Interviewer: What chemical problem does this site on the CYTH domain-containing protein from Carnobacteriaceae pose?

Designer: It mixes two kinds of surface. The target shows acids, D59, E64, E78, E128 and E154, close to greasy side chains such as L4, L132, L135 and I156. At one edge sit a basic residue, R30, and a polar one, N130. A binder has to answer the charges and cover the greasy parts with the same few helices. Structures and outcomes alike are computed here, not measured, so whether any of these designs really binds is unknown.

Interviewer: Here are the two chains, each numbered from its own first residue.
Target sequence: MGTLIEKEIRTGLSEQDYHKLYQVFECQNRKKIMQENYYFDTKDFDLRHHQLGLRIRLDDIQAEYTLKEPLSDKQKLETTDILSLDDAKEHLTHGTFPKKHVSQKLDQYHIYDTDLCQIGSLKNERYEINTLQGLWVLDKSHFPNGISYELEFEYIHSTKPFFDFLETHAIPFQDIPTKLARAVSKL
Starting binder: MTDEELAAEVIARIDQGGLPPDPAKADRIFELIRRTPDDEDKQAFAEFQRQRYARRHGLGEEWLRR

In silico complex, binder last:
């Protein structure tokens, strides 16, 4: 199976607030996860028209081929196929895609591998902080046109701990576009 | 071992590079947390982390149903 519900909330951060949270989370003592993200659509933007997101993400261990489908305001369905780094690099080089759960989902939208092309990319520096209330994620993202910072919270029960945390650290809530939307922006 | 001590140990293992690569050992640790009958927060935490563990290690639905 490869489909899970993702429950998350996020805020944009100023560079100053990013560095403040880096210290609060003691990120110097944590593993930095380096990610490369490649985003795909058809030349007719079929995925965007269905509000779908399609990516291949590589880290230092493995790669993921992921389709995100809208479910509700703060929830998405994620269908994921795990790849080795070598397989993912070969796919990126040759413009091919795995024939697993993601391709089966795309078939339901009549979107086929031969119609897909890369539409954007970003590199991400990530720290993950696990707590009993959920997973905190501190991101520094390198887009073609700049750097952005964000805090994400994958919640178990509710978003209340997220807003309490922002209040405690005097961080303003900033609604921001998805990483996909920013990775394909030509600014 | 108290429920707080167990939860702290699980968090520390996850934060220090994740659970052991042996899925059977990882599943037993999550089962221990799930069987703590009077702490719904720790049970929910264990299920949350179990799903993340499965995703990160390419484990299938059969493992999750266990």
């Amino acid at each position: 199976m490869g489909t899970l519900i993702e429950k998350e909330i996020r805020t944009g951060l100023s560079e100053q607030d990013y560095h403040k949270l880096y210290q609060v989370f003691e990120c110097q003592n944590r593993k930095k996860i380096m990610q490369e993200n490649y985003y795909f659509d058809t030349k007719d933007f079929d995925l965007r028209h269905h509000q779908l997101g399609l990516r291949i993400r590589l880290d230092d261990i493995q790669a993921e081929y992921t389709l995100k489908e809208p479910l509700s305001d703060k929830q998405k369905l994620e269908t994921t196929d795990i790849l080795s780094l070598d397989d993912a690099k070969e796919h990126l080089t040759h413009g091919t895609f795995p024939k697993k759960h993601v391709s089966q989902k795309l078939d339901q939208y009549h979107i086929y591998d031969t119609d897909l092309c890369q539409i954007g990319s970003l590199k991400n520096e990530r720290y993950e902080i696990n707590t009993l209330q959920g997973l905190w994620v501190l991101d520094k993202s390198h887009f073609p046109n700049g750097i952005s910072y964000e805090l994400e919270f994958e919640y178990i029960h509710s978003t209340k701990p997220f807003f309490d945390f922002l209040e405690t650290h005097a961080i303003p809530f900033q609604d921001i576009p998805t990483k996909l939307a920013r990775a394909v922006s030509k600014l | 071992m108290t429920d707080e001590e167990l939860a702290a140990e699980v968090i520390a293992r996850i934060d220090q590079g994740g659970l052991p690569p042996d899925p059977a050992k990882a599943d037993r640790i999550f089962e221990l947390i799930r069987r703590t009958p009077d702490d719904e927060d720790k049970q929910a935490f264990a299920e949350f982390q179990r799903q993340r563990y499965a995703r990160r290690h390419g484990l299938g639905e059969e493992w999750l149903r266990r």
How does the starting binder sit on the target?

Designer: Mostly through helix 3. Its F45 and F48 cover T131, L132, L135 and I156 on the target, R52 pairs with E128, R55 lies against L4, and Q49 hydrogen-bonds to N130. From helix 1, D15 forms a salt bridge with R30.

Interviewer: The first edit is G18D, in the loop after helix 1. What does G18 do?

Designer: It makes no lasting contact with the target. The mutant ranks far better than the start and becomes the best design so far. D18 doesn't touch the target either, but elsewhere I11 now meets N130, K42 meets L132, and R56 forms a salt bridge with D59. Aspartate is less flexible than glycine, so it may steady the loop, though the contacts can't confirm that.

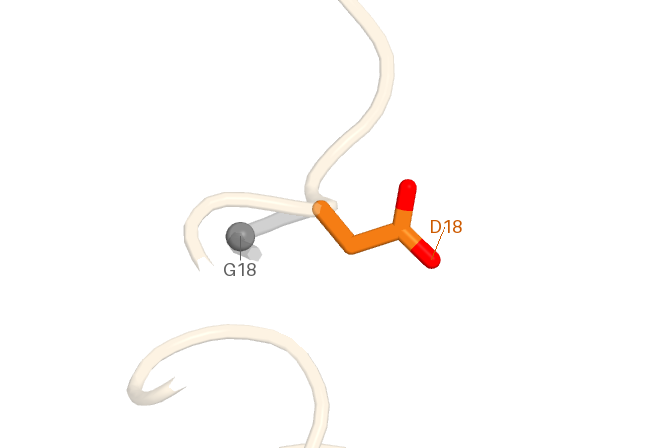
Close-up of G18D, with the old side chain in gray and the new one in orange; no target residue is close enough to be drawn. Dashes in these pictures mark polar contacts in a single prediction; the description keeps to bonds found in a majority of the models.

Interviewer: Next comes A44N, on helix 3. What is near A44?

Designer: The target's I156 and H157, both touched only lightly. This edit is predicted to weaken binding, so the best design so far stays as it was. N44 makes the same light contacts as the alanine did, and they don't explain the drop.

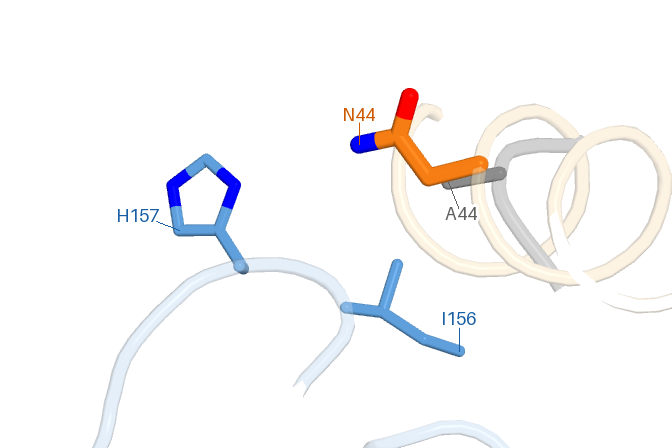
Close-up of A44N beside I156 and H157 of the target.

Interviewer: Then Q51L, also on helix 3?

Designer: Q51 only grazes the target's L4. The result is a large predicted loss, and the edit is dropped. L51 does settle against L4, greasy on greasy, but D15 loses its hydrogen bond to the backbone of N130. The new contact apparently doesn't make up for what is lost.

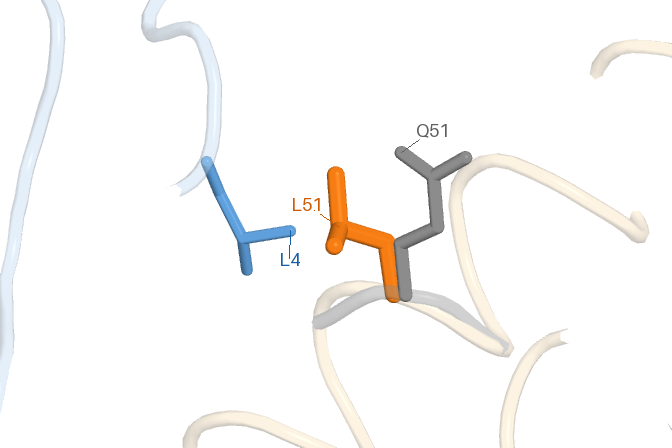
Close-up of Q51L beside L4 of the target.

Interviewer: Now four edits at once: D15V+Q49E+R55F+L59F. What do the old residues hold?

Designer: D15 has its salt bridge with R30 and hydrogen bonds to N130. Q49 also hydrogen-bonds to N130. R55 reaches L4 and pairs with E78, while L59, in the loop after helix 3, lightly touches M1. The combined mutant ranks far worse and is not kept. The model can't place it reliably on the target, so there are no new contacts to read. Two charged partners are gone, which probably hurts, but the set can't say which edit matters most.

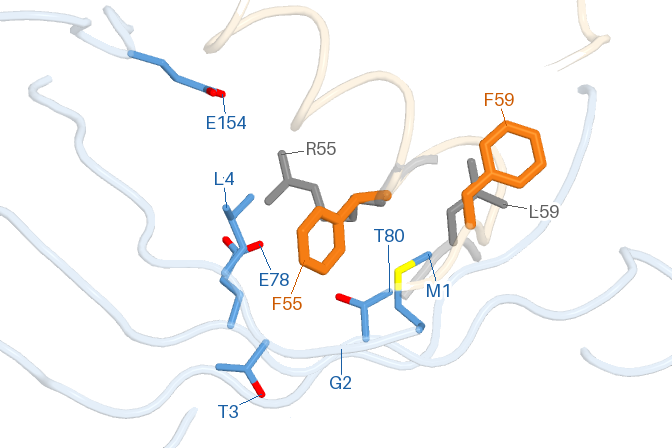
Close-up of R55F and L59F near M1, L4, E78 and E154 of the target.

Interviewer: L59 comes up again, alone this time: L59M. Is M1 still its only neighbor?

Designer: Yes, and the touch is light. Even so, the mutant is predicted to bind far more weakly, and the leucine stays. M59 touches M1 just as lightly, and D15 even gains a contact with N130. Nothing in the contacts accounts for so large a drop.

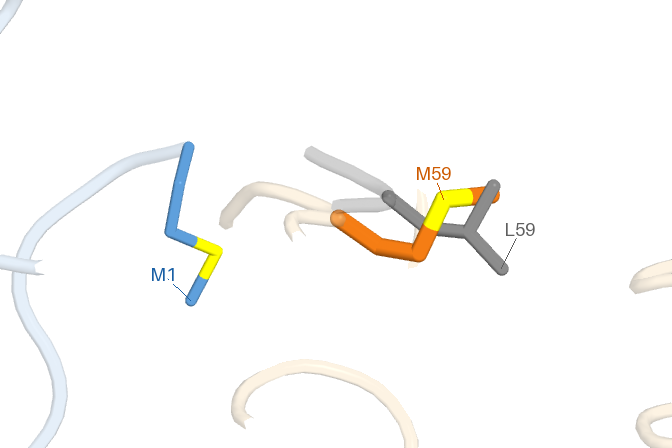
Close-up of L59M beside M1 of the target.

Interviewer: What about R52Y, in helix 3?

Designer: In the best design so far, R52 forms salt bridges with two target acids, E128 and E154. Replacing it brings a large predicted loss, so R52 remains. The mutant has no dependable placement on the target. Tyrosine carries no positive charge, which likely leaves both acids without a partner.

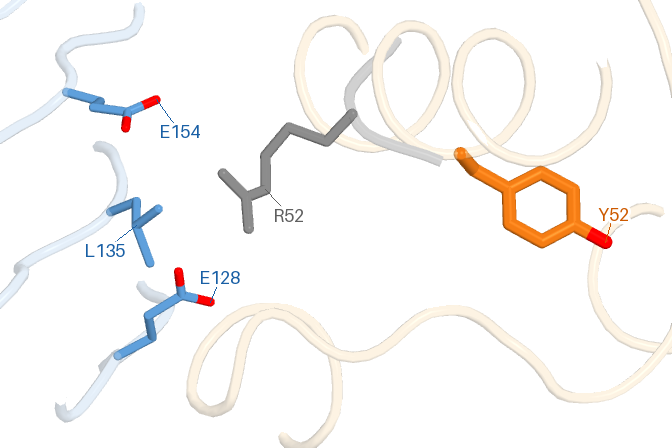
Close-up of R52Y, laid onto the earlier design's pose, near E128, L135 and E154 of the target.

Interviewer: Another group: T36I+D38N+D41E+A44N. Where do these sit?

Designer: T36 and D38 are in the loop before helix 3 and touch nothing on the target. D41, early in helix 3, brushes L132 and H157, and A44 brushes I156 and H157. Together the edits rank better, and this mutant becomes the best design so far. E41 now rests against L132 and hydrogen-bonds to Q133, while N44 keeps only a light touch on I156. The longer acid at 41 may help by reaching Q133, but no single edit can be credited. A44N ranked worse alone, in the earlier background.

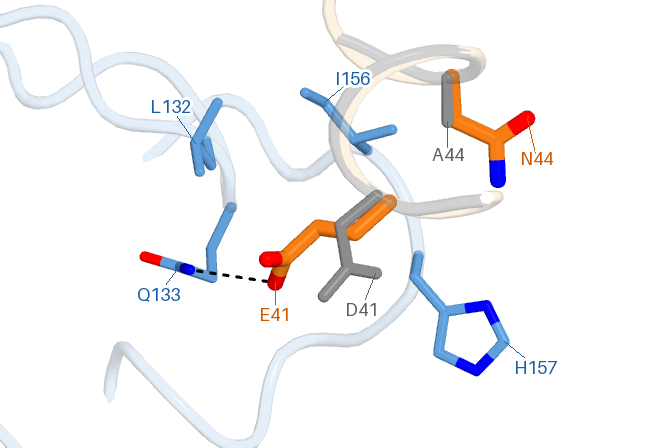
Close-up of D41E and A44N near L132, Q133, I156 and H157 of the target.

Interviewer: On that new background, the edits are E4D+V10I+N44A+Q49L. What do they replace?

Designer: E4 and V10, in helix 1, don't contact the target. N44 lightly touches I156, and Q49 hydrogen-bonds to N130. This set ranks far worse and is set aside. L49 touches nothing on the target, while A44 brushes I156 and H157. R52 gains a hydrogen bond to N130 but loses its salt bridge with E154, R56 loses one with E64, and K42 leaves L132. Leucine can't replace the glutamine's hydrogen bond, a plausible part of the loss, though the four edits aren't separated.

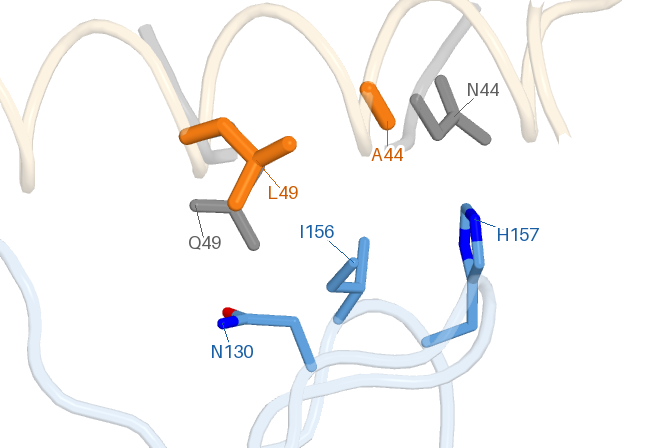
Close-up of N44A and Q49L near N130, I156 and H157 of the target.

Interviewer: E31D is a small change in helix 2. Does E31 reach the target?

Designer: No. The mutant ranks about level with the best design so far, which is left unchanged. D31 doesn't reach the target either. In the model R52 loses its salt bridge with E154, yet the ranking hardly moves. The edit keeps the negative charge and only shortens the side chain, which may be why so little happens.

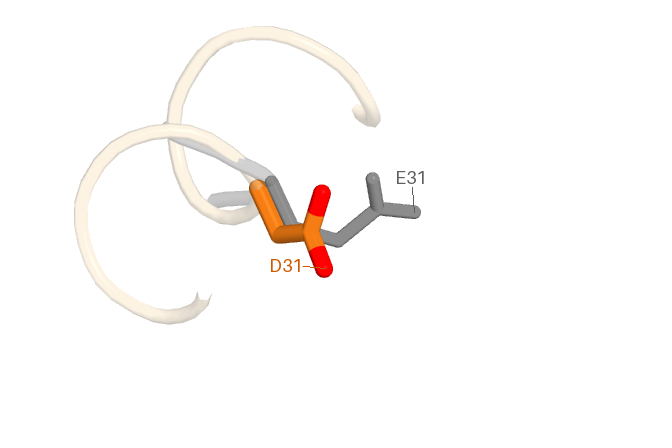
Close-up of E31D; no target residue is close enough to be drawn.

Interviewer: D15S tests helix 1 directly. What is at stake there?

Designer: The D15 side chain holds a salt bridge with R30 and hydrogen bonds to N130, including one to that residue's backbone. With serine, binding is predicted to weaken, and D15 is retained. S15 keeps a hydrogen bond to N130 only through its own backbone. Around it, I11 pulls away from N130 and T131, and K42 from L132. Serine has no negative charge to offer R30, which is the likeliest reason.

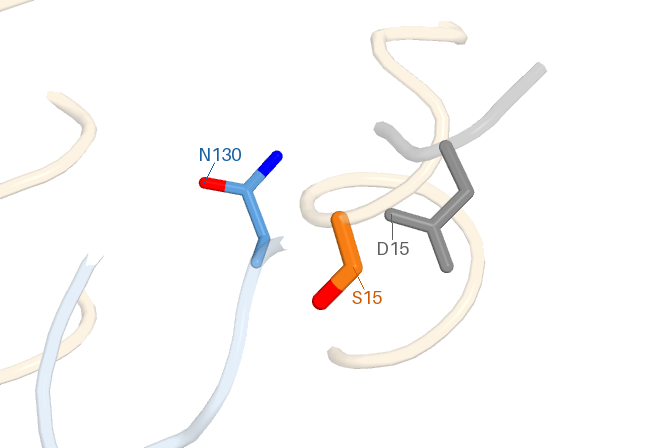
Close-up of D15S beside N130 of the target, with the old binder laid onto the new pose.

Interviewer: And L32A, in helix 2?

Designer: L32 makes no lasting contact with the target. The edit is predicted to strengthen binding, and the mutant carrying A32 is now the best design so far. A32 makes no contact either, and no others are seen to change. The contacts leave this gain unexplained.

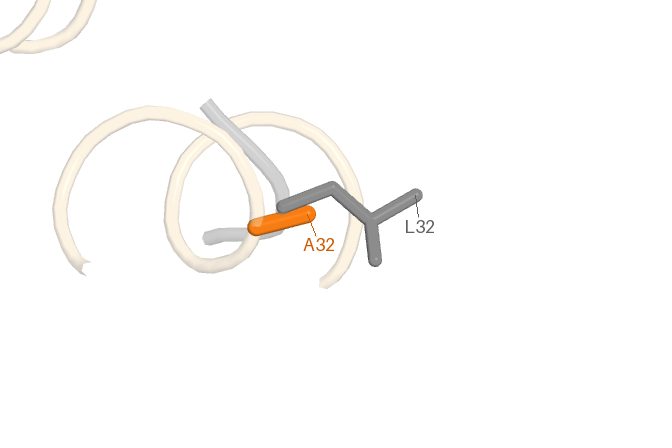
Close-up of L32A; no target residue is close enough to be drawn.

Interviewer: Four together again: I11V+E41M+F48L+R52E. What do the originals do?

Designer: I11 lies against N130, T131 and L132. E41 touches L132 and hydrogen-bonds to Q133. F48 covers L135, E154 and I156, and R52 pairs with E128 and E154. The combination ranks far worse, so none of it is carried forward. Again the model gives no trustworthy placement. R52E puts a negative charge where two target acids wait, and that repulsion probably contributes, but the group doesn't isolate it.

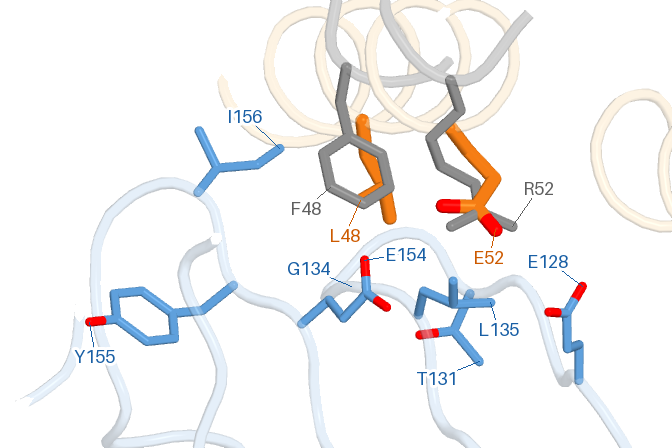
Close-up of F48L and R52E near E128, L135, E154 and I156 of the target.

Interviewer: R55P puts a proline into helix 3. What does R55 hold in this background?

Designer: A salt bridge with the target's E78. The proline mutant ranks worse, and R55 stays. P55 only skims M1, L4 and I82. Next to it, R56 loses its salt bridge with D59 and its contacts with Q62, including a backbone hydrogen bond. Proline fits poorly inside a helix, so it may be disturbing its neighbor as well as removing a charge.

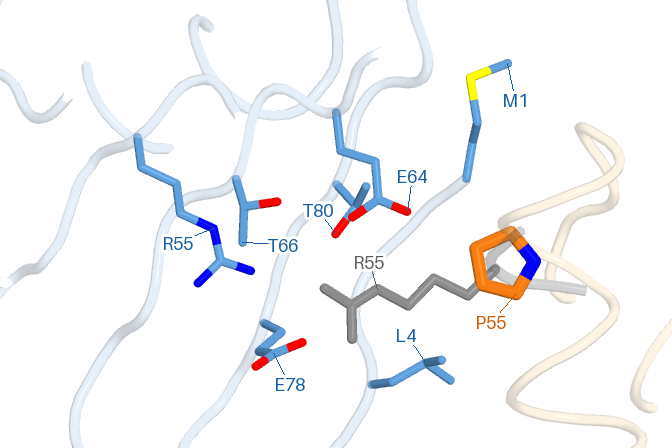
Close-up of R55P near M1, L4, E78, T80 and the target's own R55.

Interviewer: Same position, different chemistry: R55F. Could an aromatic ring use the greasy residues nearby?

Designer: It gives up the same salt bridge with E78 to try. Here too there is a predicted loss, and the arginine is kept. F55 does find M1, L4 and T80, but F48 lets go of E154. The ring gains surface but can't answer the charge on E78, which seems to matter more.

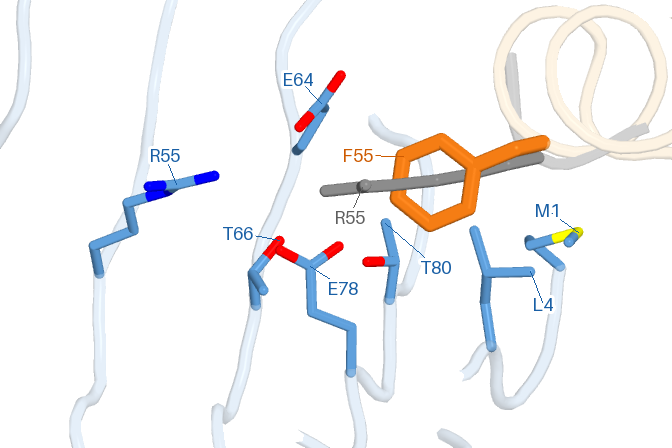
Close-up of R55F near M1, L4, E78, T80 and the target's own R55.

Interviewer: Back to position 41, with E41Y?

Designer: E41 rests on L132 and hydrogen-bonds to Q133. The tyrosine mutant ranks worse and is not adopted. Y41 lies against H157 instead, and N44 joins it there. The contacts with L132 and Q133 are gone, and the swap looks like a poor trade.

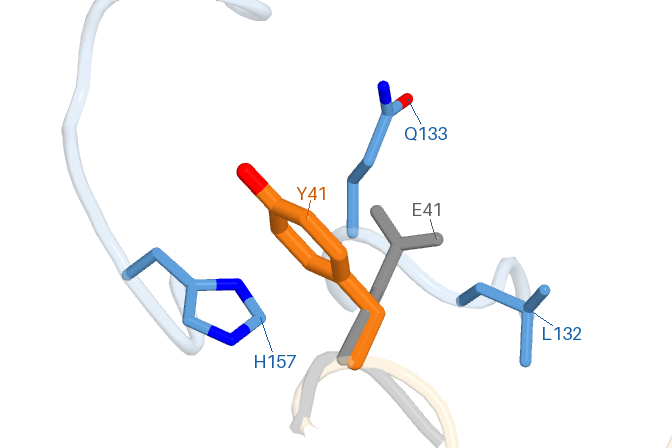
Close-up of E41Y near L132, Q133 and H157 of the target.

Interviewer: F48L now comes alone. What is F48 covering?

Designer: L135, E154 and I156 on the target. Losing the ring costs a great deal: the mutant is predicted to bind far more weakly, and F48 stays. L48 reaches G134, E154 and I156 but not L135. N44 and E47 move onto I156 and R52 onto L135, while F45 leaves I156 and E41 loses its hydrogen bond to Q133. Leucine is smaller than phenylalanine and probably fills this greasy spot less well.

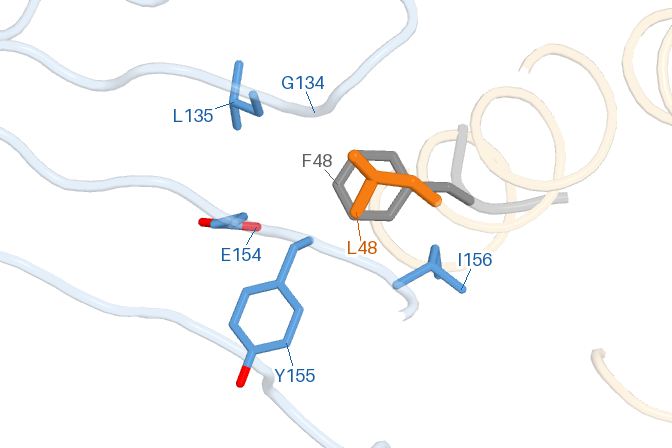
Close-up of F48L near G134, L135, E154 and I156 of the target.

Interviewer: I14L, in helix 1, is gentler. What does I14 touch?

Designer: N130, and only lightly. There is no real change in the ranking, so the best design so far keeps its isoleucine. L14 sits more fully against N130, and Q16 gains a hydrogen bond to the backbone of N29. The two side chains are alike in size and greasiness, which fits so flat a result.

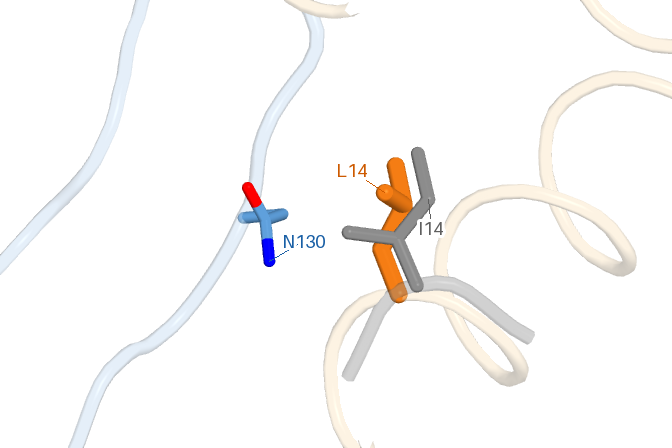
Close-up of I14L beside N130 of the target.

Interviewer: And I14N+R52Y+R56D+L59V?

Designer: I14 lightly touches N130, and L59 lightly touches M1. R52 pairs with E128 and E154. R56 pairs with D59, lies against Q62 and hydrogen-bonds to it through its own backbone. The group ranks far worse and is rejected. No reliable placement comes out of the model. Two positive charges facing acids are lost, one of them reversed, and that likely hurts. R52Y was already far worse alone, but the other shares stay unknown.

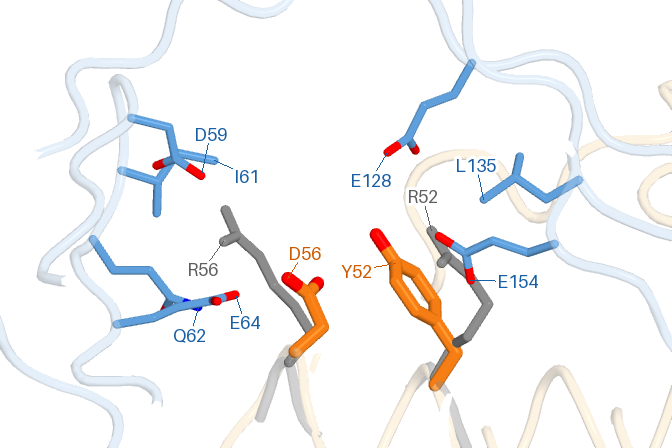
Close-up of R52Y and R56D, laid onto the earlier design's pose, near D59, Q62, E64, E128 and E154 of the target.

Interviewer: So which design ends up on top?

Designer: The one carrying G18D+L32A+T36I+D38N+D41E+A44N. It ranks far better than the start, still only as a prediction.
Final binder: MTDEELAAEVIARIDQGDLPPDPAKADRIFEAIRRIPNDEEKQNFAEFQRQRYARRHGLGEEWLRR

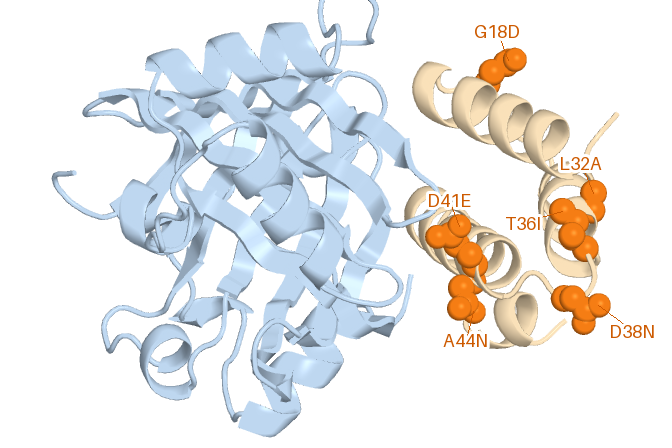
The whole final complex, with the target in pale blue, the binder in pale orange, and the side chains that differ from the start as orange spheres.

Interviewer: What does this target want from a binder?

Designer: The predictions favor positive charge along helix 3 to meet the target's acids. R52 faces E128 and E154, and tyrosine there ranks far worse. R55 faces E78, and both proline and phenylalanine rank worse. R56 faces D59, but it was changed only within a group, so its own weight is less certain.

At position 15 they favor an acid for R30: serine ranks worse, and valine appears only in a losing group. Position 48 wants a large aromatic over L135 and I156, since leucine ranks far worse. Glutamate suits position 41, next to L132 and Q133, better than tyrosine does. F45, I11 and K42 add greasy contact around L132, and Q49 hydrogen-bonds to N130, but none of these four was tested alone.

What to avoid is trading a charged partner for extra greasy contact, as R55F does, or adding grease near L4, as Q51L does. L59 is best left alone, though the contacts don't say why. And residues away from the interface still count: G18D and L32A rank better without touching the target, while E31D changes almost nothing.